User: The target is Ribonuclease P protein component 1: MTLTAQNLVRHELTGMEVEVVISKDPNKIGIKGVVVEESKNLLTIKTSKNETKIPKKECVFRFKLGGQKIDINGEKLVGRPEDRIKR

The starting design is an 85-residue minibinder: DPEEEAIKAAIDNLLEEAMKIASRISDYGPDPKAFAARDRSLAKVKAVFASGKSSLEKHKDFLKIAIDFVKELTAILEEVIKENQ

This is the structural model for those sequences.
Amino acid sequence: MTLTAQNLVRHELTGMEVEVVISKDPNKIGIKGVVVEESKNLLTIKTSKNETKIPKKECVFRFKLGGQKIDINGEKLVGRPEDRIKR
Amino acid sequence: DPEEEAIKAAIDNLLEEAMKIASRISDYGPDPKAFAARDRSLAKVKAVFASGKSSLEKHKDFLKIAIDFVKELTAILEEVIKENQ
């Protein structure tokens, strides 16, 4: 799959590798792992040490798939996957 | 500490501004300069976390990083708007 912002917005995020590259809270910047759960407003990211819930709209996320990387403003990812796919 | 709280508030406002500018840039599609700017800022933030500095000194460093980052993104946005006129 070619990794684009349009594909990410219309796709479930569970299983994708992610890093927080901008955040309103500097303590969240650099959190890196795999998305293990997603709600309307949160991504749950499993890091090497723990699981952390990250507010979607406060962050810019870098998603990685097959050597491809794309940055997307988490504001565009607000909503559950089934709702984003049908928009 | 009033000084540290003022610095935290300034960082918050700058990072919120950076997110708005990044969103506007992304409306024109992926931008390699914006991607690189985020890489540079991320590396600086990671270095601050690793530094062993006091909380106050870390927040001063984060403030400078945020200021520079907003400046970089603003310049990129201006360029992208001009290129798409």
């Amino acid at each position: 799959m070619t990794l684009t912002a349009q594909n990410l917005v219309r796709h479930e995020l569970t299983g994708m590798e992610v890093e927080v590259v901008i955040s309103k809270d500097p303590n969240k910047i650099g959190i890196k792992g795999v998305v293990v759960e997603e709600s309307k407003n949160l991504l749950t990211i499993k890091t090497s040490k723990n699981e952390t819930k990250i507010p979607k709209k406060e962050c810019v996320f870098r998603f990685k798939l097959g050597g491809q990387k794309i940055d997307i403003n988490g504001e565009k990812l607000v909503g559950r996957p089934e709702d984003r796919i049908k928009r | 500490d009033p000084e540290e709280e003022a610095i935290k508030a300034a960082i918050d406002n700058l990072l919120e501004e950076a997110m708005k500018i990044a969103s506007r840039i992304s409306d024109y599609g992926p931008d390699p300069k914006a991607f690189a700017a985020r890489d540079r800022s991320l590396a600086k933030v990671k270095a601050v976390f690793a530094s062993g500095k006091s909380s106050l000194e870390k927040h001063k460093d984060f403030l400078k990083i945020a200021i520079d980052f907003v400046k970089e993104l603003t310049a990129i946005l201006e360029e992208v708007i001009k290129e798409n006129q």

How does it sit on the target?

Expert: All structures and outcomes here come from comparing computed models, not from measurement. Three binder helices meet the target. The binder's Met19, Arg38 and Phe69 surround target Ile22, while its Ile11 and Phe62 rest against target Pro26. Salt bridges join binder Asp12, Asp27, Arg38, Asp39 and Lys46 to target Lys24, Lys76, Asp71, Arg62 and Glu19, respectively. This design is the reference, and any variant that improves on the reference takes its place.

User: Binder Asp1, in a loop, has no lasting contact with the target. Does D1G leave predicted affinity intact?

Expert: No, predicted affinity drops sharply. The variant cannot be placed reliably on the target, a result the contacts do not explain.

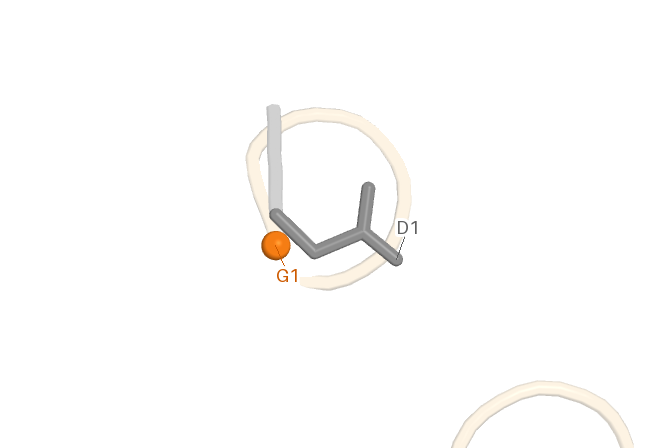
D1G overlaid on the reference pose, with the old residue gray and the new orange; target residues, otherwise blue, are too distant to appear. Here and below, any dashes link polar atoms that lie close in one sampled model; the text follows the consensus of the predictions, so the two can differ.

User: Leu15, in binder helix 1, lies against target Ser23 and Lys24. Does the L15K variant hold on more tightly?

Expert: Seemingly not; its modelled grip loosens greatly, and its position becomes uncertain. Lysine probably sacrifices nonpolar packing while bringing a positive charge near target Lys24.

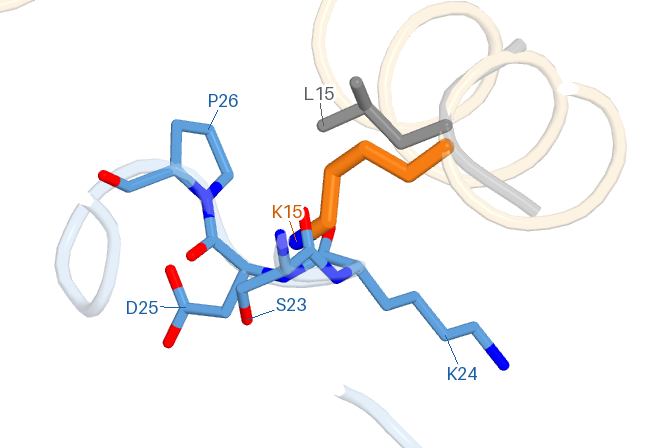
L15K overlaid on the reference pose, with target Ser23, Lys24, Asp25 and Pro26.

User: Arg38, in binder helix 2, touches target Ile22 and pairs with Asp71, close to the like charge of target Arg62. Is R38H an upgrade over the reference?

Expert: No, it's a predicted downgrade. Histidine still touches Ile22 and Asp71, but a hydrogen bond replaces the salt bridge, and binder Ile11 leaves target Pro26. The charge pair seems worth the nearby repulsion.

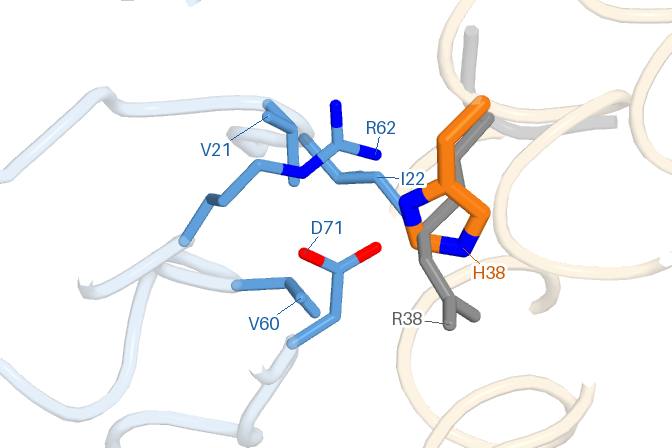
R38H with target Ile22, Arg62 and Asp71.

User: Next door, binder Asp39 forms a salt bridge with target Arg62. Should I expect D39N to leave binding intact, or change it?

Expert: Expect a change, much for the worse. No dependable binding arrangement emerges. Asparagine is about the same size but neutral, which suggests that the negative charge matters.

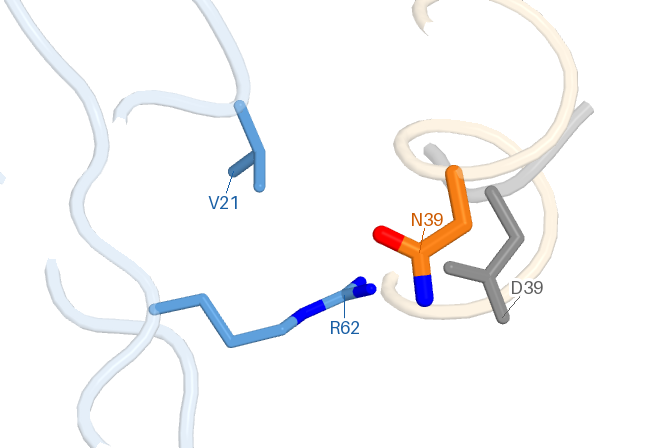
D39N overlaid on the reference pose, with target Val21 and Arg62.

User: Does D39Y, replacing that same partner of target Arg62, disrupt association?

Expert: Yes, predicted association is severely disrupted, leaving the binder's placement in doubt. Aromatic rings can stack against arginine, but here that apparently cannot substitute for a salt bridge.

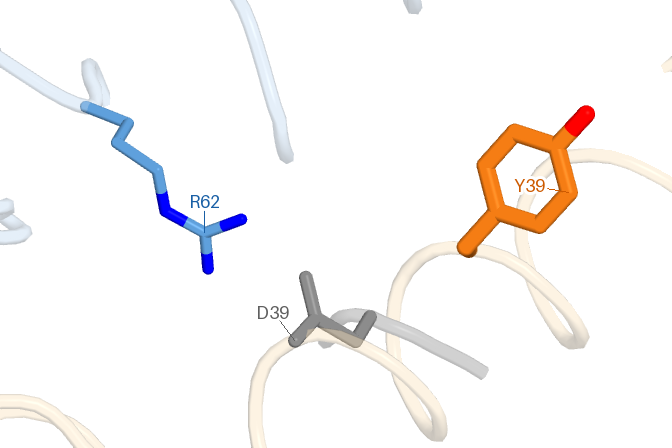
D39Y with target Arg62.

User: The binder's Ser23, in helix 1, only grazes target Asn73. Does S23D leave predicted affinity intact?

Expert: No, predicted affinity falls steeply, and the complex is too uncertain to interpret. Serine's marginal contact does not account for so large an effect in this design.

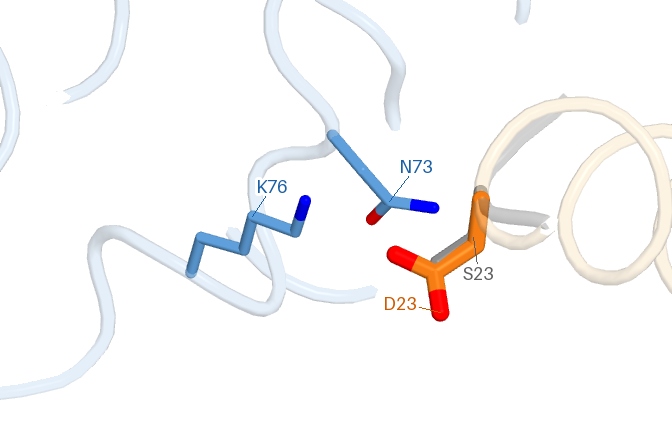
S23D overlaid on the reference pose, with target Asn73 and Lys76.

User: Phe35, in binder helix 2, lies across target Arg62, Lys69 and Asp71. Does the F35Y variant hold on more tightly?

Expert: Seemingly not; its predicted grip is far looser, with no clear docking position. Tyrosine adds only a hydroxyl, so there may be little room at the ring's tip.

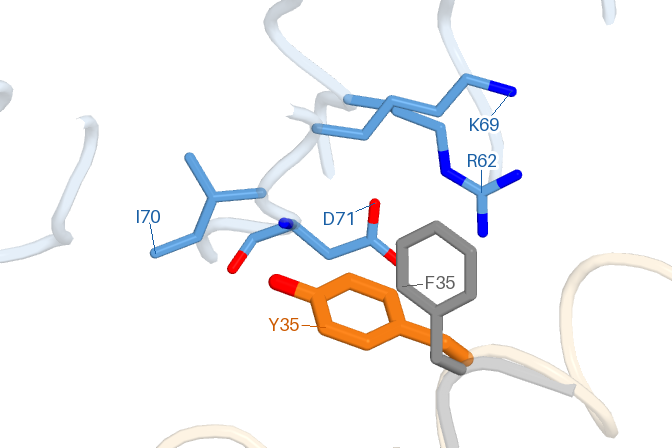
F35Y overlaid on the reference pose, with target Arg62, Lys69, Ile70 and Asp71.

User: Is F35W, replacing the same ring against those three target residues, an upgrade?

Expert: No, it's a large predicted downgrade, again without a trustworthy placement. Both enlargements fare badly, consistent with a size limit on this patch.

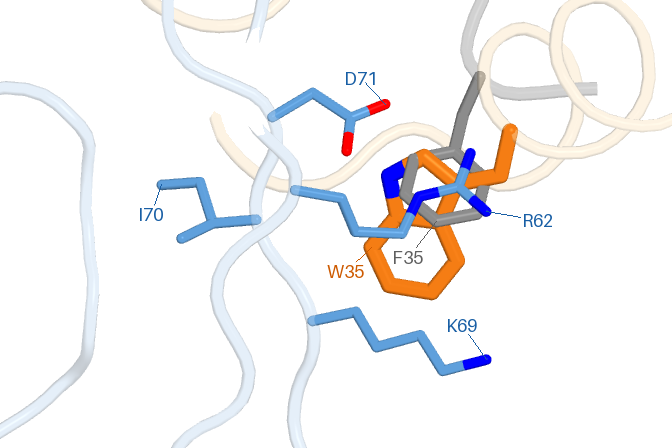
F35W with target Arg62, Lys69, Ile70 and Asp71.

User: Met19, in binder helix 1, nestles among target Ile22, Glu58 and Cys59. Should I expect M19F to leave binding intact, or change it?

Expert: Expect it to become much worse. The model no longer settles on a binding mode. Flexible methionine probably follows a contour that a rigid ring cannot.

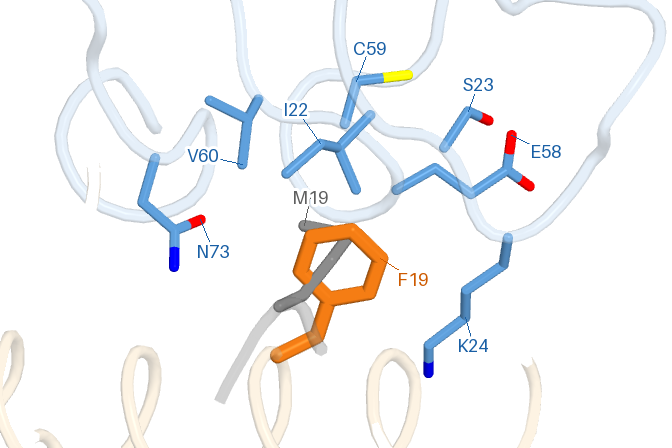
M19F with target Ile22, Glu58, Cys59 and their neighbors.

User: Back at binder Leu15, against target Ser23 and Lys24, does L15A disrupt association?

Expert: Yes, modelled association suffers badly, and no reliable contacts can be read. Alanine is nonpolar but short. Together with the lysine result, this suggests the site needs both bulk and hydrophobicity.

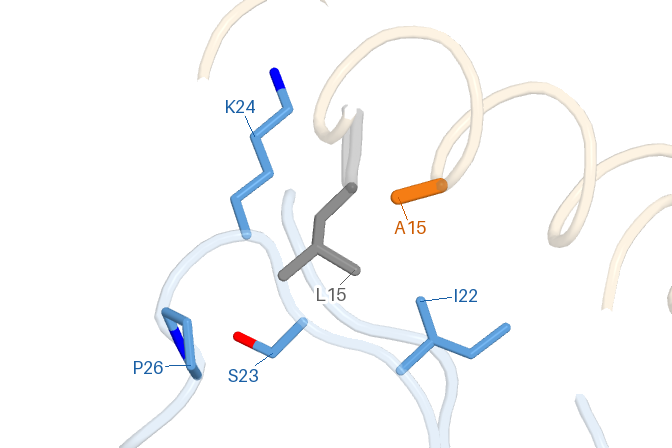
L15A with target Ile22, Ser23, Lys24 and Pro26.

User: M19H replaces the methionine touching target Ile22, Glu58 and Cys59. Does it leave predicted affinity intact?

Expert: No, computed affinity drops heavily, and the docking is unresolved. Histidine likely shares phenylalanine's shape problem, with polarity added.

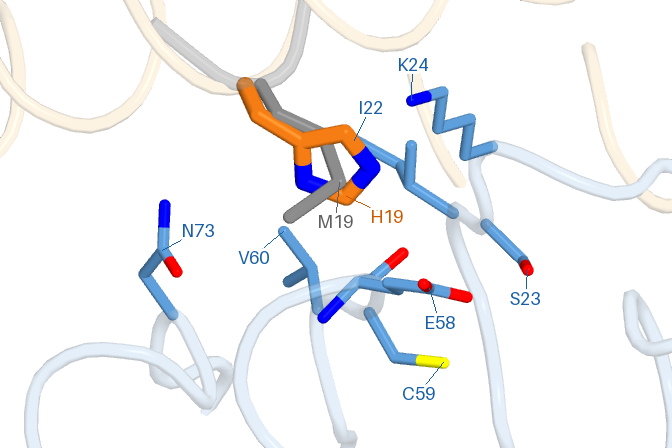
M19H overlaid on the reference pose, with target Ile22, Glu58, Cys59 and their neighbors.

User: Phe62, in binder helix 3, rests on target Pro26. Does the F62L variant hold on more tightly?

Expert: Seemingly yes, according to the prediction, so it becomes the reference. Leucine only brushes Pro26, and binder Phe49 loses target Asn27. However, binder Leu15 gains target Ile29, and binder Ser23 hydrogen-bonds to target Glu75. The smaller side chain may let helix 1 settle more favorably.

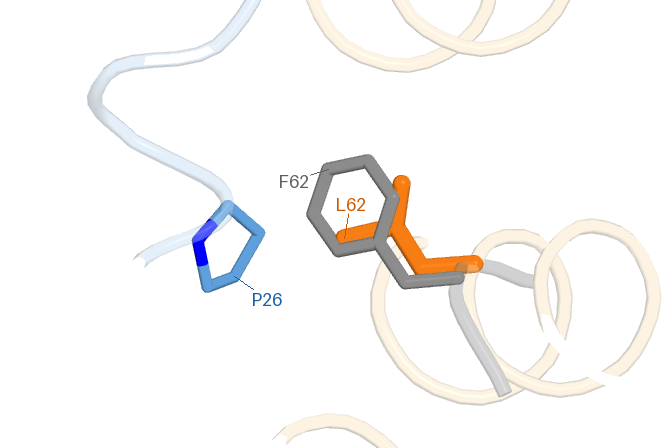
F62L with target Pro26.

User: Phe69, also in binder helix 3, contacts target Ile22. Is F69L an upgrade over the reference?

Expert: Yes, it's a predicted upgrade, and the reference now carries F62L/F69L. Leucine keeps the Ile22 contact. Binder Asp12 gains packing and a salt bridge with target Lys24, which binder Met19 now touches too. Binder Glu16 stops packing against that lysine, and the hydrogen bond to target Glu75 goes. Less bulk may again permit better seating.

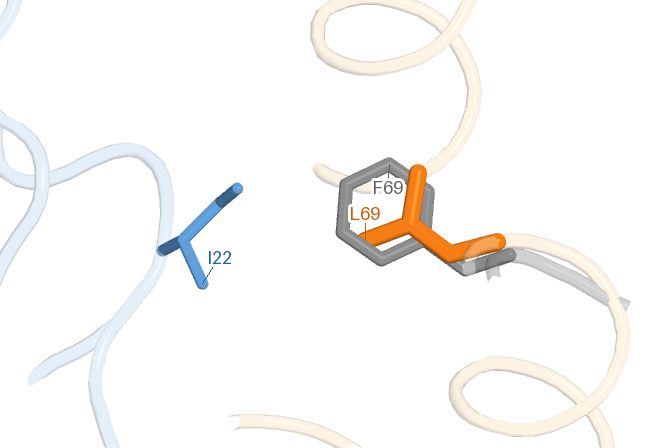
F69L with target Ile22.

User: In this reference, Leu42 of binder helix 2 touches target Glu19 and Val21. Should I expect L42I to preserve binding, or change it?

Expert: Expect a large change for the worse. Isoleucine touches target Val21 and Ile29, and despite added contacts from binder Ala18 and Phe35, binder Lys46 loses its salt bridge to target Glu19. Branching nearer the backbone may shift the helix enough to separate that pair.

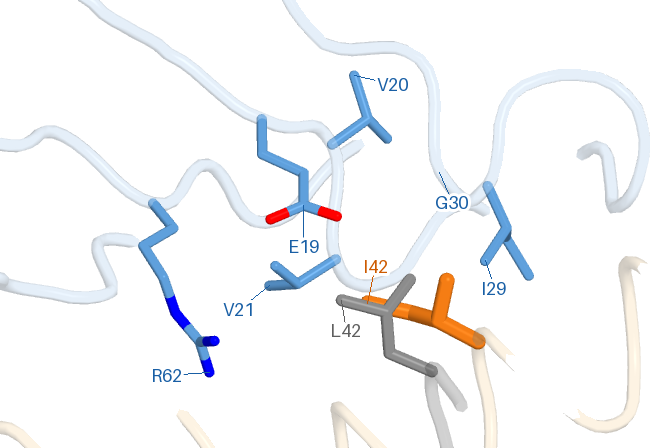
L42I with target Glu19, Val21, Ile29 and their neighbors.

User: Binder Phe35 still lies across target Arg62, Lys69 and Asp71. Does F35K disrupt association?

Expert: Yes, predicted association is weakened. Lysine loses the ring's packing and puts a positive charge near target Arg62. Binder Ser23 and Ser26 gain hydrogen bonds, but binder Glu16 loses a salt bridge to target Lys24, and binder Met19 leaves target Val60. The patch seems to prefer an uncharged ring of phenylalanine's size.

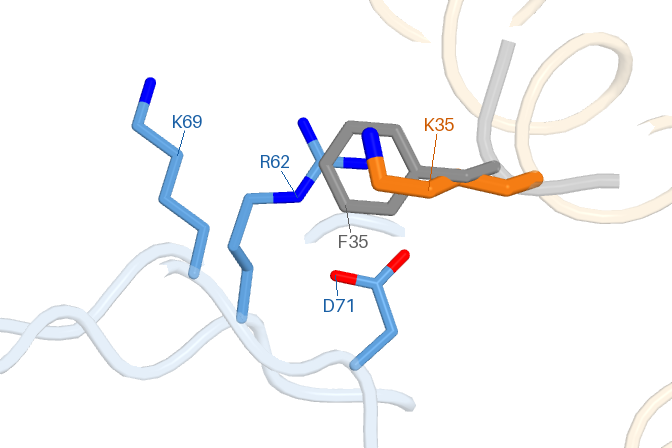
F35K with target Arg62, Lys69 and Asp71.

User: Binder Ser23 now skims target Asn73, Glu75 and Lys76. Does S23D leave this reference's predicted affinity intact?

Expert: Yes, predicted affinity is about the same, and the reference keeps serine. Aspartate forms a salt bridge with target Lys76, perhaps offset by the cost of shedding water. Since this replacement is very damaging in the starting design, its effect apparently depends on how the rest of the binder sits.

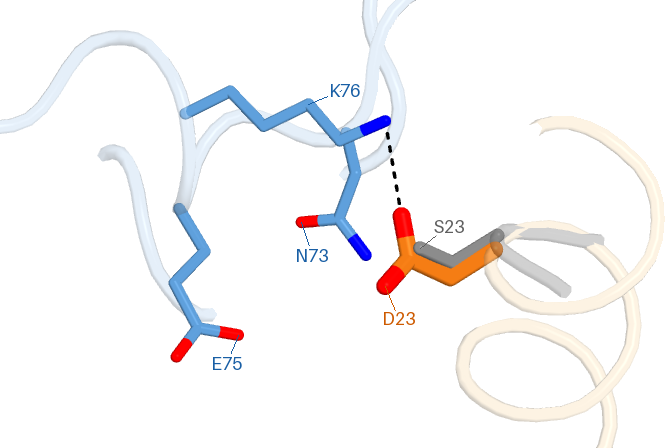
S23D with target Asn73, Glu75 and Lys76.

User: Lys46, in binder helix 2, pairs with target Glu19. Does the K46M variant hold on more tightly?

Expert: Seemingly not; its computed grip is much weaker. Methionine makes only glancing contact with target Ile29 and Gly30. Packing is also lost between binder Leu42 and target Val21, and between binder Asp12 and target Lys24. As with L42I, the missing salt bridge to Glu19 is a likely cause.

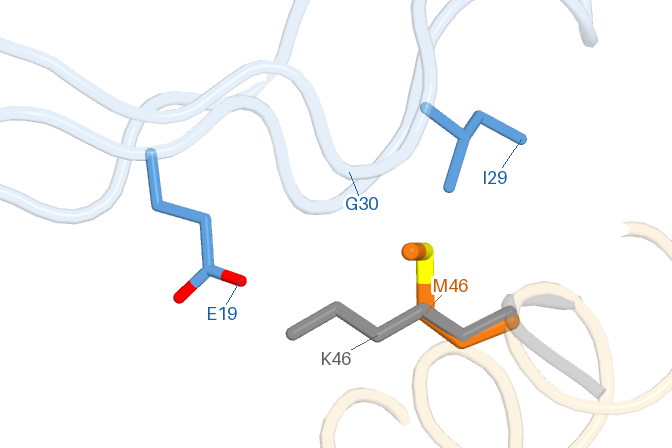
K46M with target Glu19, Ile29 and Gly30.

User: Asp12, in binder helix 1, leans on target Lys24 and forms a salt bridge with it. Is D12T an upgrade over the reference?

Expert: Yes, it's a predicted upgrade and is carried forward. Threonine instead hydrogen-bonds to the backbone of Lys24, which may be a steadier partner than lysine's flexible tip.

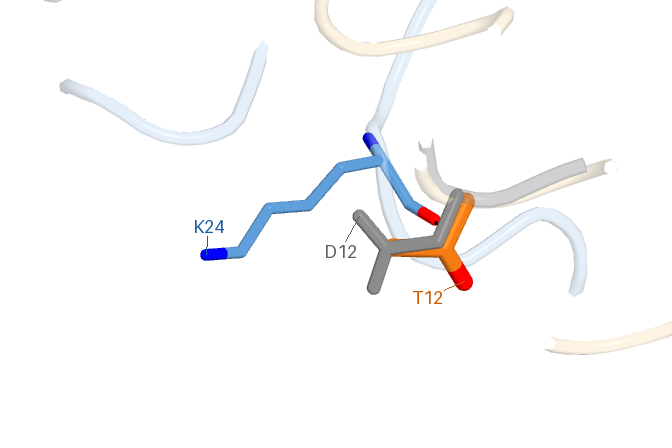
D12T with target Lys24.

User: Which design comes out best overall?

Expert: The D12T/F62L/F69L variant, which is predicted to bind far better than the start and has a confidently modelled interface.

Its sequence is: DPEEEAIKAAITNLLEEAMKIASRISDYGPDPKAFAARDRSLAKVKAVFASGKSSLEKHKDLLKIAIDLVKELTAILEEVIKENQ

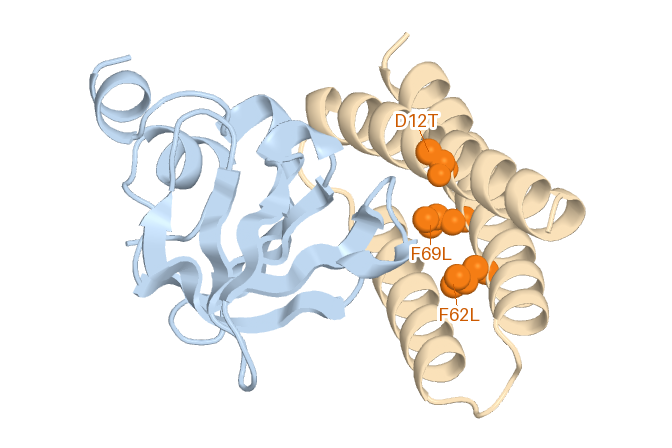
The final complex, with the target pale blue, the binder pale orange and the D12T/F62L/F69L side chains as orange spheres.

User: What does this target want from a binder?

Expert: The predictions favor closely fitted nonpolar side chains flanked by complementary charges. On binder helix 1, that means leucine at 15 beside target Ser23 and Lys24, flexible methionine at 19 among target Ile22, Glu58 and Cys59, and threonine at 12 reaching the backbone of target Lys24.

On helix 2, they favor binder Arg38, Asp39 and Lys46 paired with target Asp71, Arg62 and Glu19, respectively, supported by phenylalanine at 35 and leucine at 42. On helix 3, they prefer leucine to phenylalanine at 62 and 69, facing target Pro26 and Ile22.

They disfavor neutralizing those three charge pairs, along with rings at binder position 19, a short or positive side chain at 15, a larger ring or positive charge at 35, and branching near the backbone at 42. Aspartate at binder position 23 is neutral at best, and keeping binder Asp1 is favored, though no contact explains why.